Mutating a nanobody against ZapA

The target was the cell division protein ZapA from Gammaproteobacteria.

Target sequence: MFESLKSLWKKETRPPEDYDEQSRVLAGEIARLEDELQGNPGNGEIQKALMLTYNRALSVYAKSQTHRQEIDSLFVRIDELRNVIRRNI

Starting nanobody, numbered sequentially along the chain: QVQLQESGGGLVQAGGSLRLSCTTSGLTSSISRLSWFRQAPGEEREFVGAIDLSSGSTDYADSVKGRFTISRDNAKNTFYLQMNSLKTEDTAVYYCAAKNKGNRRLFGGARYWGQGTQVTVSS

Here is the predicted structure of the unmutated complex.
Amino acid sequence: MFESLKSLWKKETRPPEDYDEQSRVLAGEIARLEDELQGNPGNGEIQKALMLTYNRALSVYAKSQTHRQEIDSLFVRIDELRNVIRRNI
Amino acid sequence: QVQLQESGGGLVQAGGSLRLSCTTSGLTSSISRLSWFRQAPGEEREFVGAIDLSSGSTDYADSVKGRFTISRDNAKNTFYLQMNSLKTEDTAVYYCAAKNKGNRRLFGGARYWGQGTQVTVSS
């Protein structure tokens, strides 16, 4: 009985959203943007979209059982993208 | 190890259709994504479309969406690009590529490329 009440308190602090599904969608969008950037690495619009999507993925992956282990690789790719952006000044 | 070979390129009139093939060998379970790119003379290589091997989901560049379709025949180890309603701006060398599942690099990861096949669309 008391374990159920503790569970209810934790429910109140979490959105009902499916973070695993959200992570899957973001991973697909990242893969597409990375492919587009591969062909045109100096494109500022693609660079901006990819950086925004990486940042969204960091917060969503942290809440995902299926993608939380991918966070370290996101940090590496974010750092590489920052280097690409700096090199093209 | 991983080898990719494109075929099916040629000369075609605008409005026509052409099907490119990419024969694959040595694909390991670590390969997660097969893609088509194209490059016109004096231009950077441009993304065309891709298929995710685990989900089967496809992605296309906006410039080809609705005209190009990606499919696979696993029995033949072959990956296709069906190109319909071709335009002169589709003229390019077309490359197939394969990408590792665990790629942790933006540019320097293990991505494998074919040698390319020429597609020329005349008006």

All structures and binding effects here are model predictions, and experiments might show otherwise.

In the first trial, Lys99→Leu and Phe107→Tyr were put into CDR3 of the starting nanobody, the initial template, and predicted affinity fell sharply. Lys99 had formed a salt bridge with the target's Glu34, while Phe107 had rested on its Leu37, Pro41 and Val84. The variant had no reliable binding pose. Losing the charge or bringing a hydroxyl to a nonpolar patch could each have been responsible.

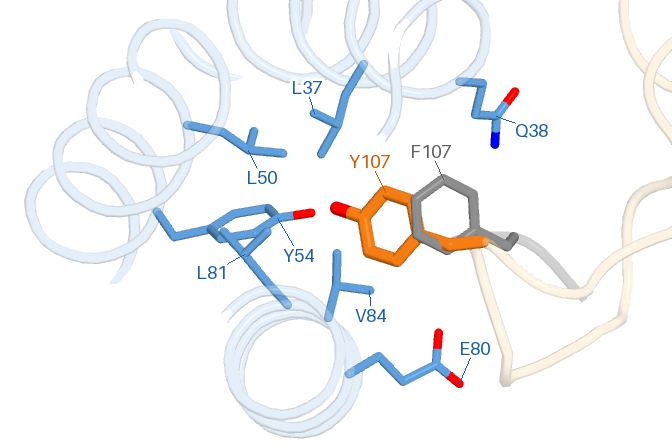
Phe107→Tyr near target Leu37, Gln38 and Val84, with the old side chain gray, the new one orange and target residues blue. In every panel, a dashed line is a polar contact in that particular model; a bond that most other predictions lack is treated as absent in the text.

The second trial combined Asp59→Gly in CDR2 with Leu106→Phe in CDR3. This variant was predicted to bind worse and was dropped. Asp59 had lain against the target's Arg32, and Leu106 among its Glu34, Leu37, Glu80 and Leu81. Glycine removed an acidic side chain and phenylalanine added bulk, but without a dependable pose neither could be singled out.

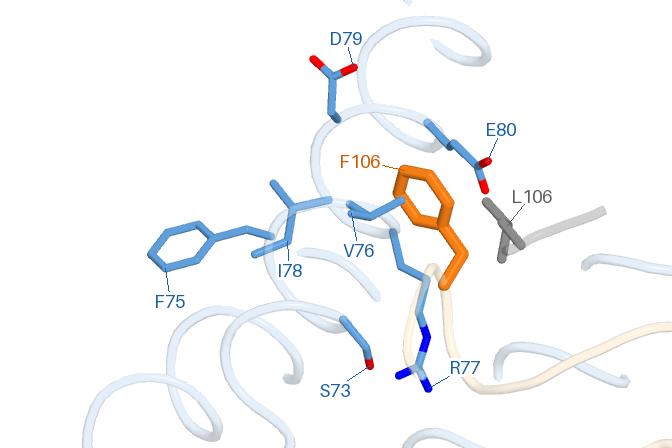
Leu106→Phe, overlaid on the template's pose, near target Val76, Arg77 and Glu80.

With Arg33→Ile alone, in CDR1, the nanobody was expected to bind far less avidly than the template. Arg33 had touched the target's Ala31 and formed a salt bridge with its Asp35. Isoleucine cannot pair with a carboxylate, and no convincing pose remained, suggesting that the bridge anchored the complex.

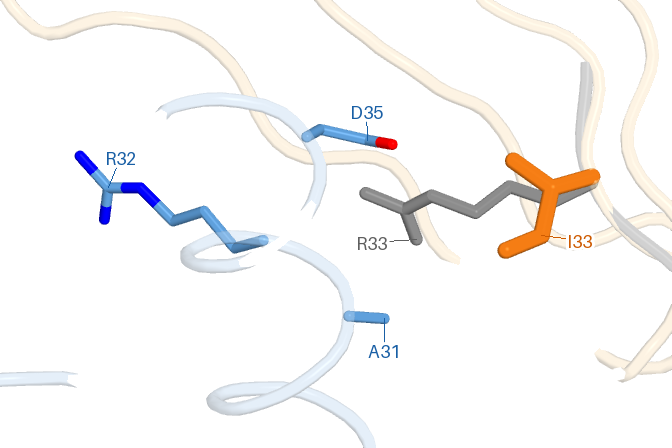
Arg33→Ile, overlaid on the template's pose, near target Ala31, Arg32 and Asp35.

When Arg33→Ser was paired with Arg104→Tyr in CDR3, the modelled interaction was severely undermined. Arg104 had leaned on the target's Ser73, and the variant could not be placed with confidence. Serine, like isoleucine, lacked the charge to pair with target Asp35, which may have been enough to explain the loss.

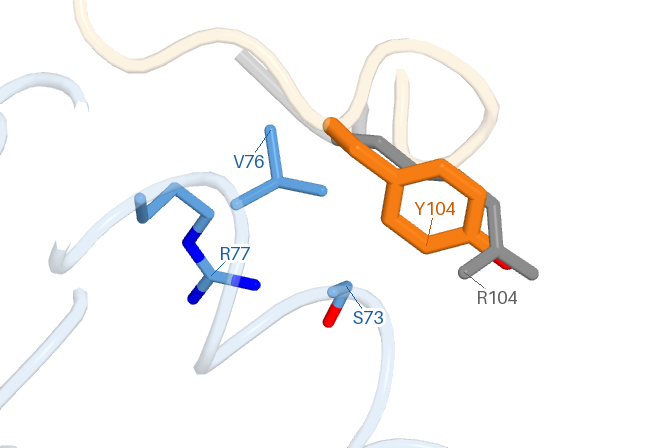
Arg104→Tyr near target Ser73, Val76 and Arg77.

The next trial made Arg105→Val and Leu106→Lys in CDR3, and the predicted interaction was essentially unaffected. Valine gave up a salt bridge with the target's Glu80 and lay against its Arg77 instead. Lysine lost the leucine's packing and only grazed Glu80, while the binder's Phe107 shifted from target Pro41 to Leu81. Neither original side chain seemed indispensable, but the template was retained.

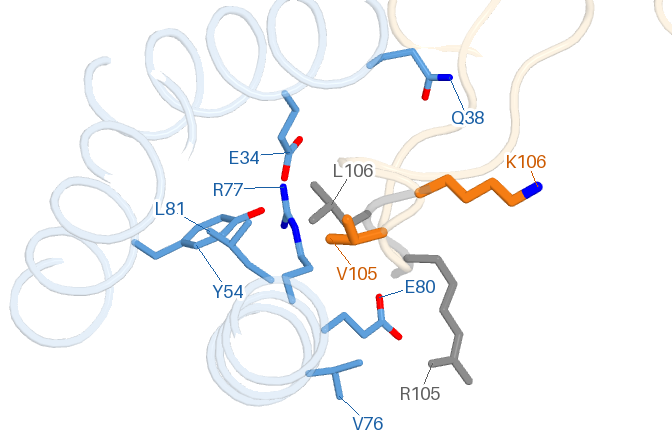
Arg105→Val and Leu106→Lys near target Arg77, Glu80 and Leu81.

On introducing Arg33→Met and Lys99→Tyr, predicted affinity dropped steeply. The two mutations removed the salt bridges to the target's neighboring Asp35 and Glu34, and no credible pose emerged. Methionine is long and flexible like arginine, but offers an acidic surface no charge.

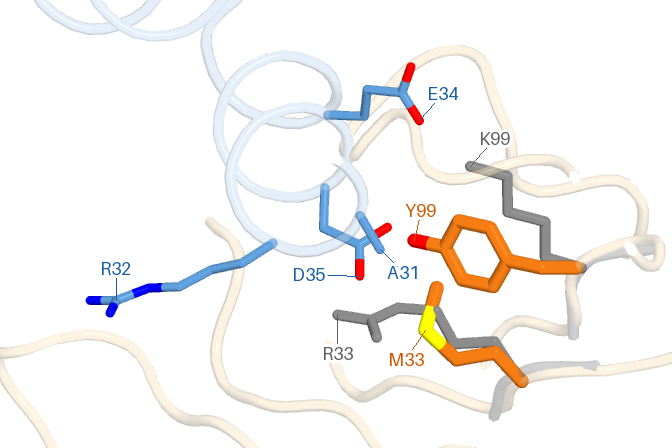
Arg33→Met and Lys99→Tyr, overlaid on the template's pose, near target Glu34 and Asp35.

The variant carrying Ser35→His in CDR1 and Ala50→Arg in CDR2 was modelled as a much poorer binder and was discarded. Both original residues were small and just reached the target's Asp35. Their larger replacements gave no trustworthy pose, perhaps because they crowded that site despite arginine's complementary charge.

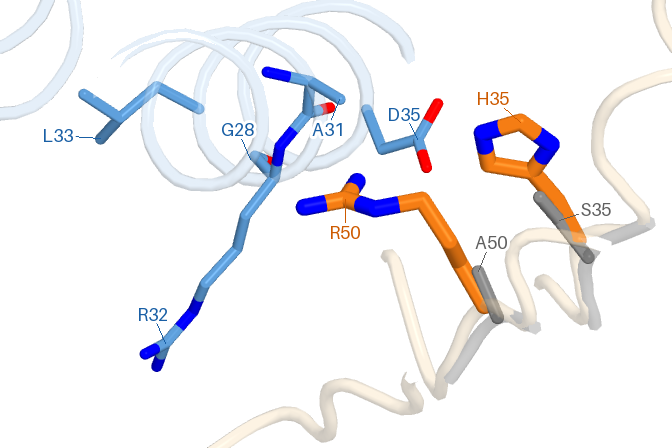
Ser35→His and Ala50→Arg, overlaid on the template's pose, near target Ala31, Arg32 and Asp35.

With Gly102→Asp and Phe107→Leu in CDR3, the nanobody was predicted to bind more avidly, and it became the new template. Position 102 made no lasting target contact before or after. Leucine kept the nonpolar contacts with the target's Leu37 and Val84 but not Pro41, and the binder's Arg111 gained a hydrogen bond to target Gln38. The smaller side chain may have let the loop settle, although the two mutations could not be credited separately.

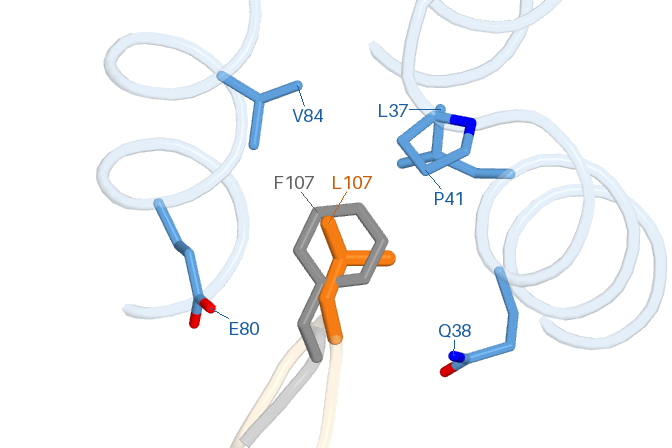
Phe107→Leu near target Leu37, Pro41 and Val84.

Arg104→Pro together with the reversal Leu107→Phe left the computed interaction largely undisturbed. Proline sat against the target's Ser73 and Val76, which arginine had only brushed. Phenylalanine added contacts with target Gln38 and Pro41, but the binder's Leu106 lost touch with target Leu37. Gains and losses may have cancelled, and the template stood.

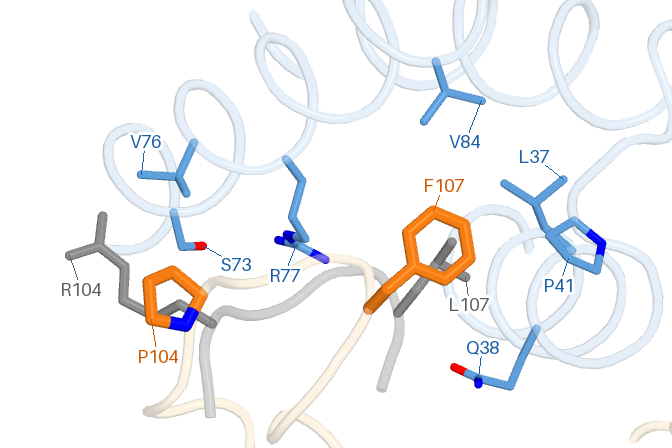
Arg104→Pro and Leu107→Phe near target Leu37, Pro41, Ser73 and Val76.

In the trial of Arg33→Met with Asn103→Trp in CDR3, the predicted interaction suffered badly. Asn103 had made only glancing contact with the target's Arg77, and the lack of a reliable pose left tryptophan's effect unclear. Once again, an uncharged residue 33 had forfeited the bridge to target Asp35.

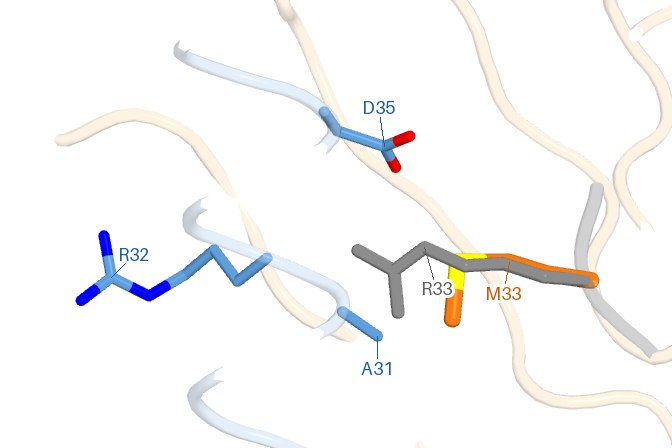
Arg33→Met, overlaid on the template's pose, near target Ala31, Arg32 and Asp35.

When Lys99→Arg and Leu107→Phe were put into the template, predicted affinity fell. Arginine bridged to both Glu34 and Asp35 of the target, where lysine had reached only Glu34, and phenylalanine traded target Val84 for Gln38. However, the binder's Arg33 no longer packed against Asp35, and its Asp59 lost a salt bridge with target Arg32. The extra charge pair apparently did not make up for these disturbances.

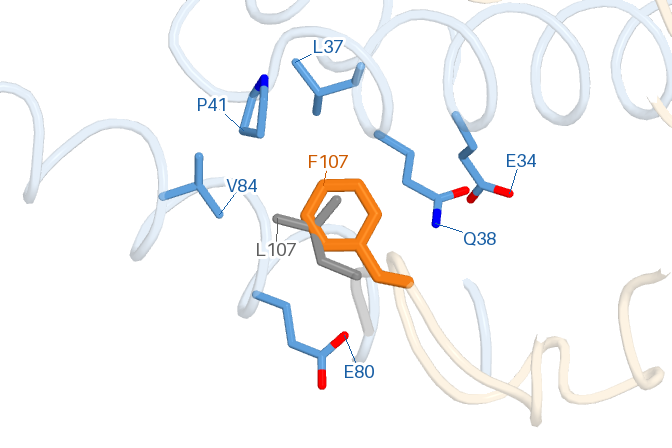
Leu107→Phe near target Leu37, Gln38 and Val84.

The Arg111→Tyr variant, a single change in CDR3, was predicted to bind better and was kept as the template. Arginine had formed a salt bridge with the target's Asp35 and a hydrogen bond with its Gln38. Tyrosine hydrogen-bonded to Asp35 and still lay against Gln38, while the binder's framework Arg45 gained packing on target Gly39. With Arg33 already supplying a countercharge, a rigid ring bearing a hydroxyl probably suited this spot better than another flexible cation.

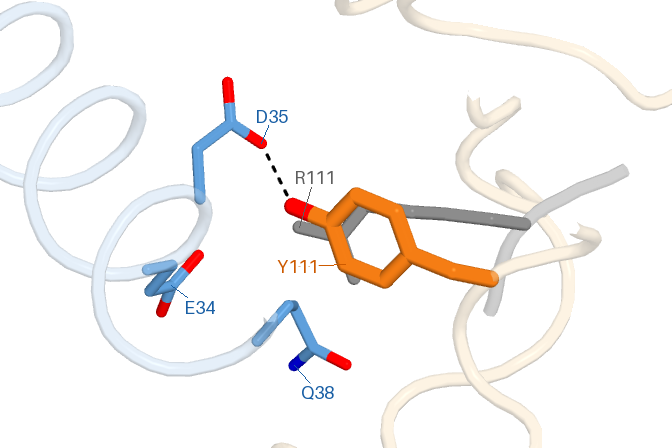
Arg111→Tyr near target Glu34, Asp35 and Gln38.

With Ala50→Asp and Arg105→Asn, the nanobody was expected to bind far less avidly than the template. Ala50 had only skimmed the target's Asp35, and Arg105 its Glu80. No well-defined pose was found. Since Arg105 had been replaced before without evident cost, the likelier cause was a larger, negatively charged residue beside Asp35.

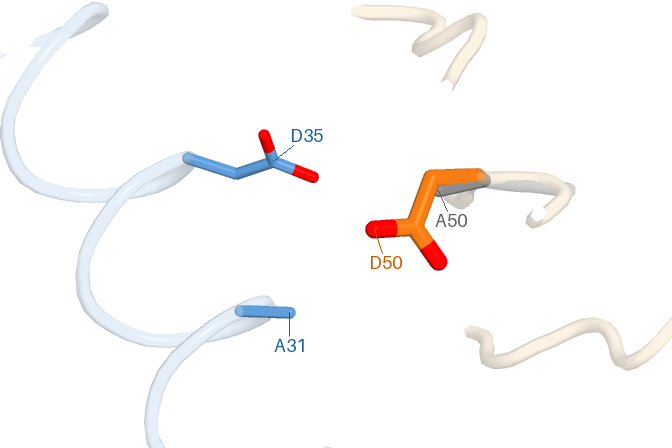
Ala50→Asp, overlaid on the template's pose, near target Ala31 and Asp35.

Owing to the pair Arg33→Lys and Leu106→Ser, the modelled interaction was greatly weakened. Lysine preserved the bridge to the target's Asp35 but lost Ala31, and serine gave up the leucine's packing, including that on target Leu37 and Leu81. The binder also lost hydrogen bonds from Ser35 to target Asp35 and from the Arg45 backbone to target Gly39, despite some new contacts elsewhere. Lysine at 106 had earlier been tolerated, so lost leucine packing was probably not the whole explanation.

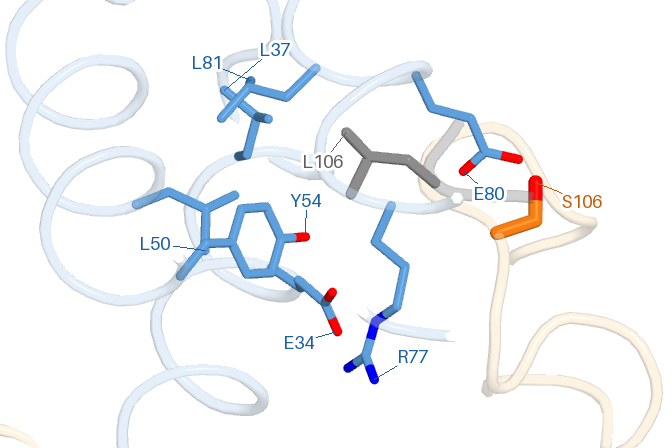
Leu106→Ser near target Glu34, Leu37, Glu80 and Leu81.

When Arg104→Thr and Gly108→Asn were made in CDR3, the predicted interaction benefited, and the variant became the template. Threonine exchanged a hydrogen bond with the target's Ser73 for packing on its Val76, while position 108 had no steady contact in either form. New hydrogen bonds joined the binder's Asn103 to target Arg77 and its Tyr111 to the backbone of target Asp35. The loop may have been better seated, even though its Lys99 now lay near the like-charged Arg77. Either mutation could have contributed.

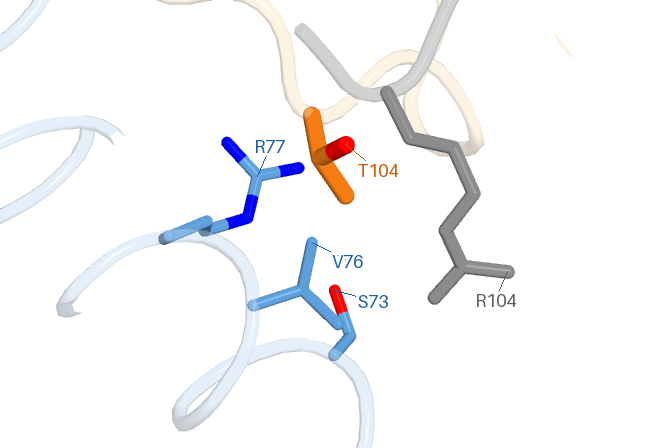
Arg104→Thr near target Ser73, Val76 and Arg77.

On putting Asp59→Ser into the binder, predicted affinity declined. Aspartate had formed a salt bridge with the target's Arg32, which neutral serine scarcely reached. The framework residues Glu44, Arg45 and Phe47 also lost packing contacts, and new contacts with target Gln38 did not compensate. The charge pair probably helped hold this side of the nanobody in place.

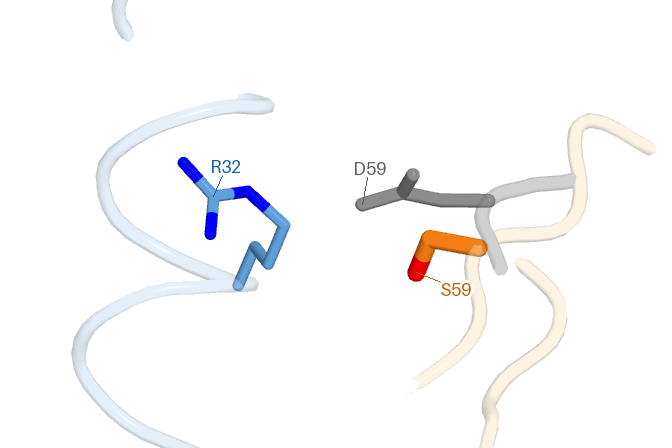
Asp59→Ser near target Arg32.

The Tyr111→Trp variant was predicted to bind far worse and was dropped. Tryptophan still touched the target's Asp35, but lost both of tyrosine's hydrogen bonds to it and the packing on target Gln38. The backbone hydrogen bond between binder Arg45 and target Gly39 also disappeared. An aromatic ring alone seemed insufficient, and the bulkier indole presumably could not place a donor where the hydroxyl had been.

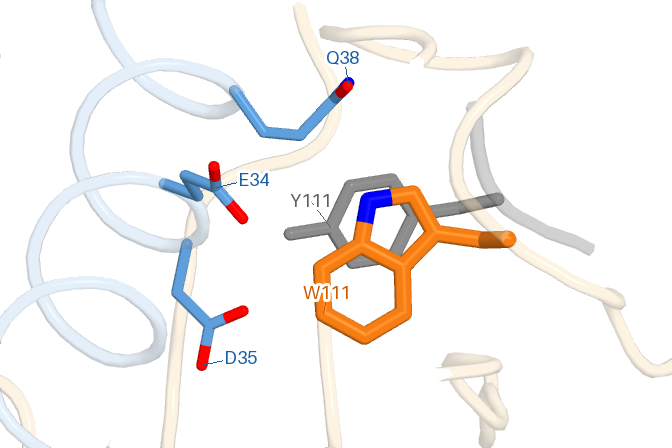
Tyr111→Trp near target Glu34, Asp35 and Gln38.

The best design overall carried Gly102→Asp, Arg104→Thr, Phe107→Leu, Gly108→Asn and Arg111→Tyr, all in CDR3. It was predicted to bind far better than the starting nanobody, with a confidently modelled interface.

Final sequence: QVQLQESGGGLVQAGGSLRLSCTTSGLTSSISRLSWFRQAPGEEREFVGAIDLSSGSTDYADSVKGRFTISRDNAKNTFYLQMNSLKTEDTAVYYCAAKNKDNTRLLNGAYYWGQGTQVTVSS

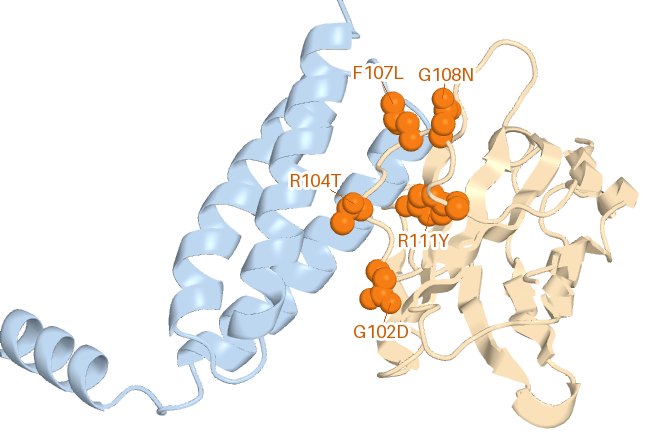
The final complex, with the target pale blue, the binder pale orange and the side chains that differ from the start shown as orange spheres.

The predictions favored a binder built around the target's Asp35, with Arg33 supplying a positive charge and Tyr111 supplying hydrogen bonds and a ring against target Gln38. On either side, binder Asp59 complemented target Arg32, and binder Lys99 complemented target Glu34, although position 99 was never varied alone. The framework added Phe37 and Phe47 against the same helix and a backbone hydrogen bond from Arg45 to target Gly39. The best design covered the target's nonpolar Leu37, Leu81 and Val84 with leucines at 106 and 107, and its Val76 with a compact residue at 104. The predictions argued against an uncharged residue at 33, loss of the acid at 59 and tryptophan at 111, and, less directly, against large or acidic side chains at 50 and added bulk at binder position 35.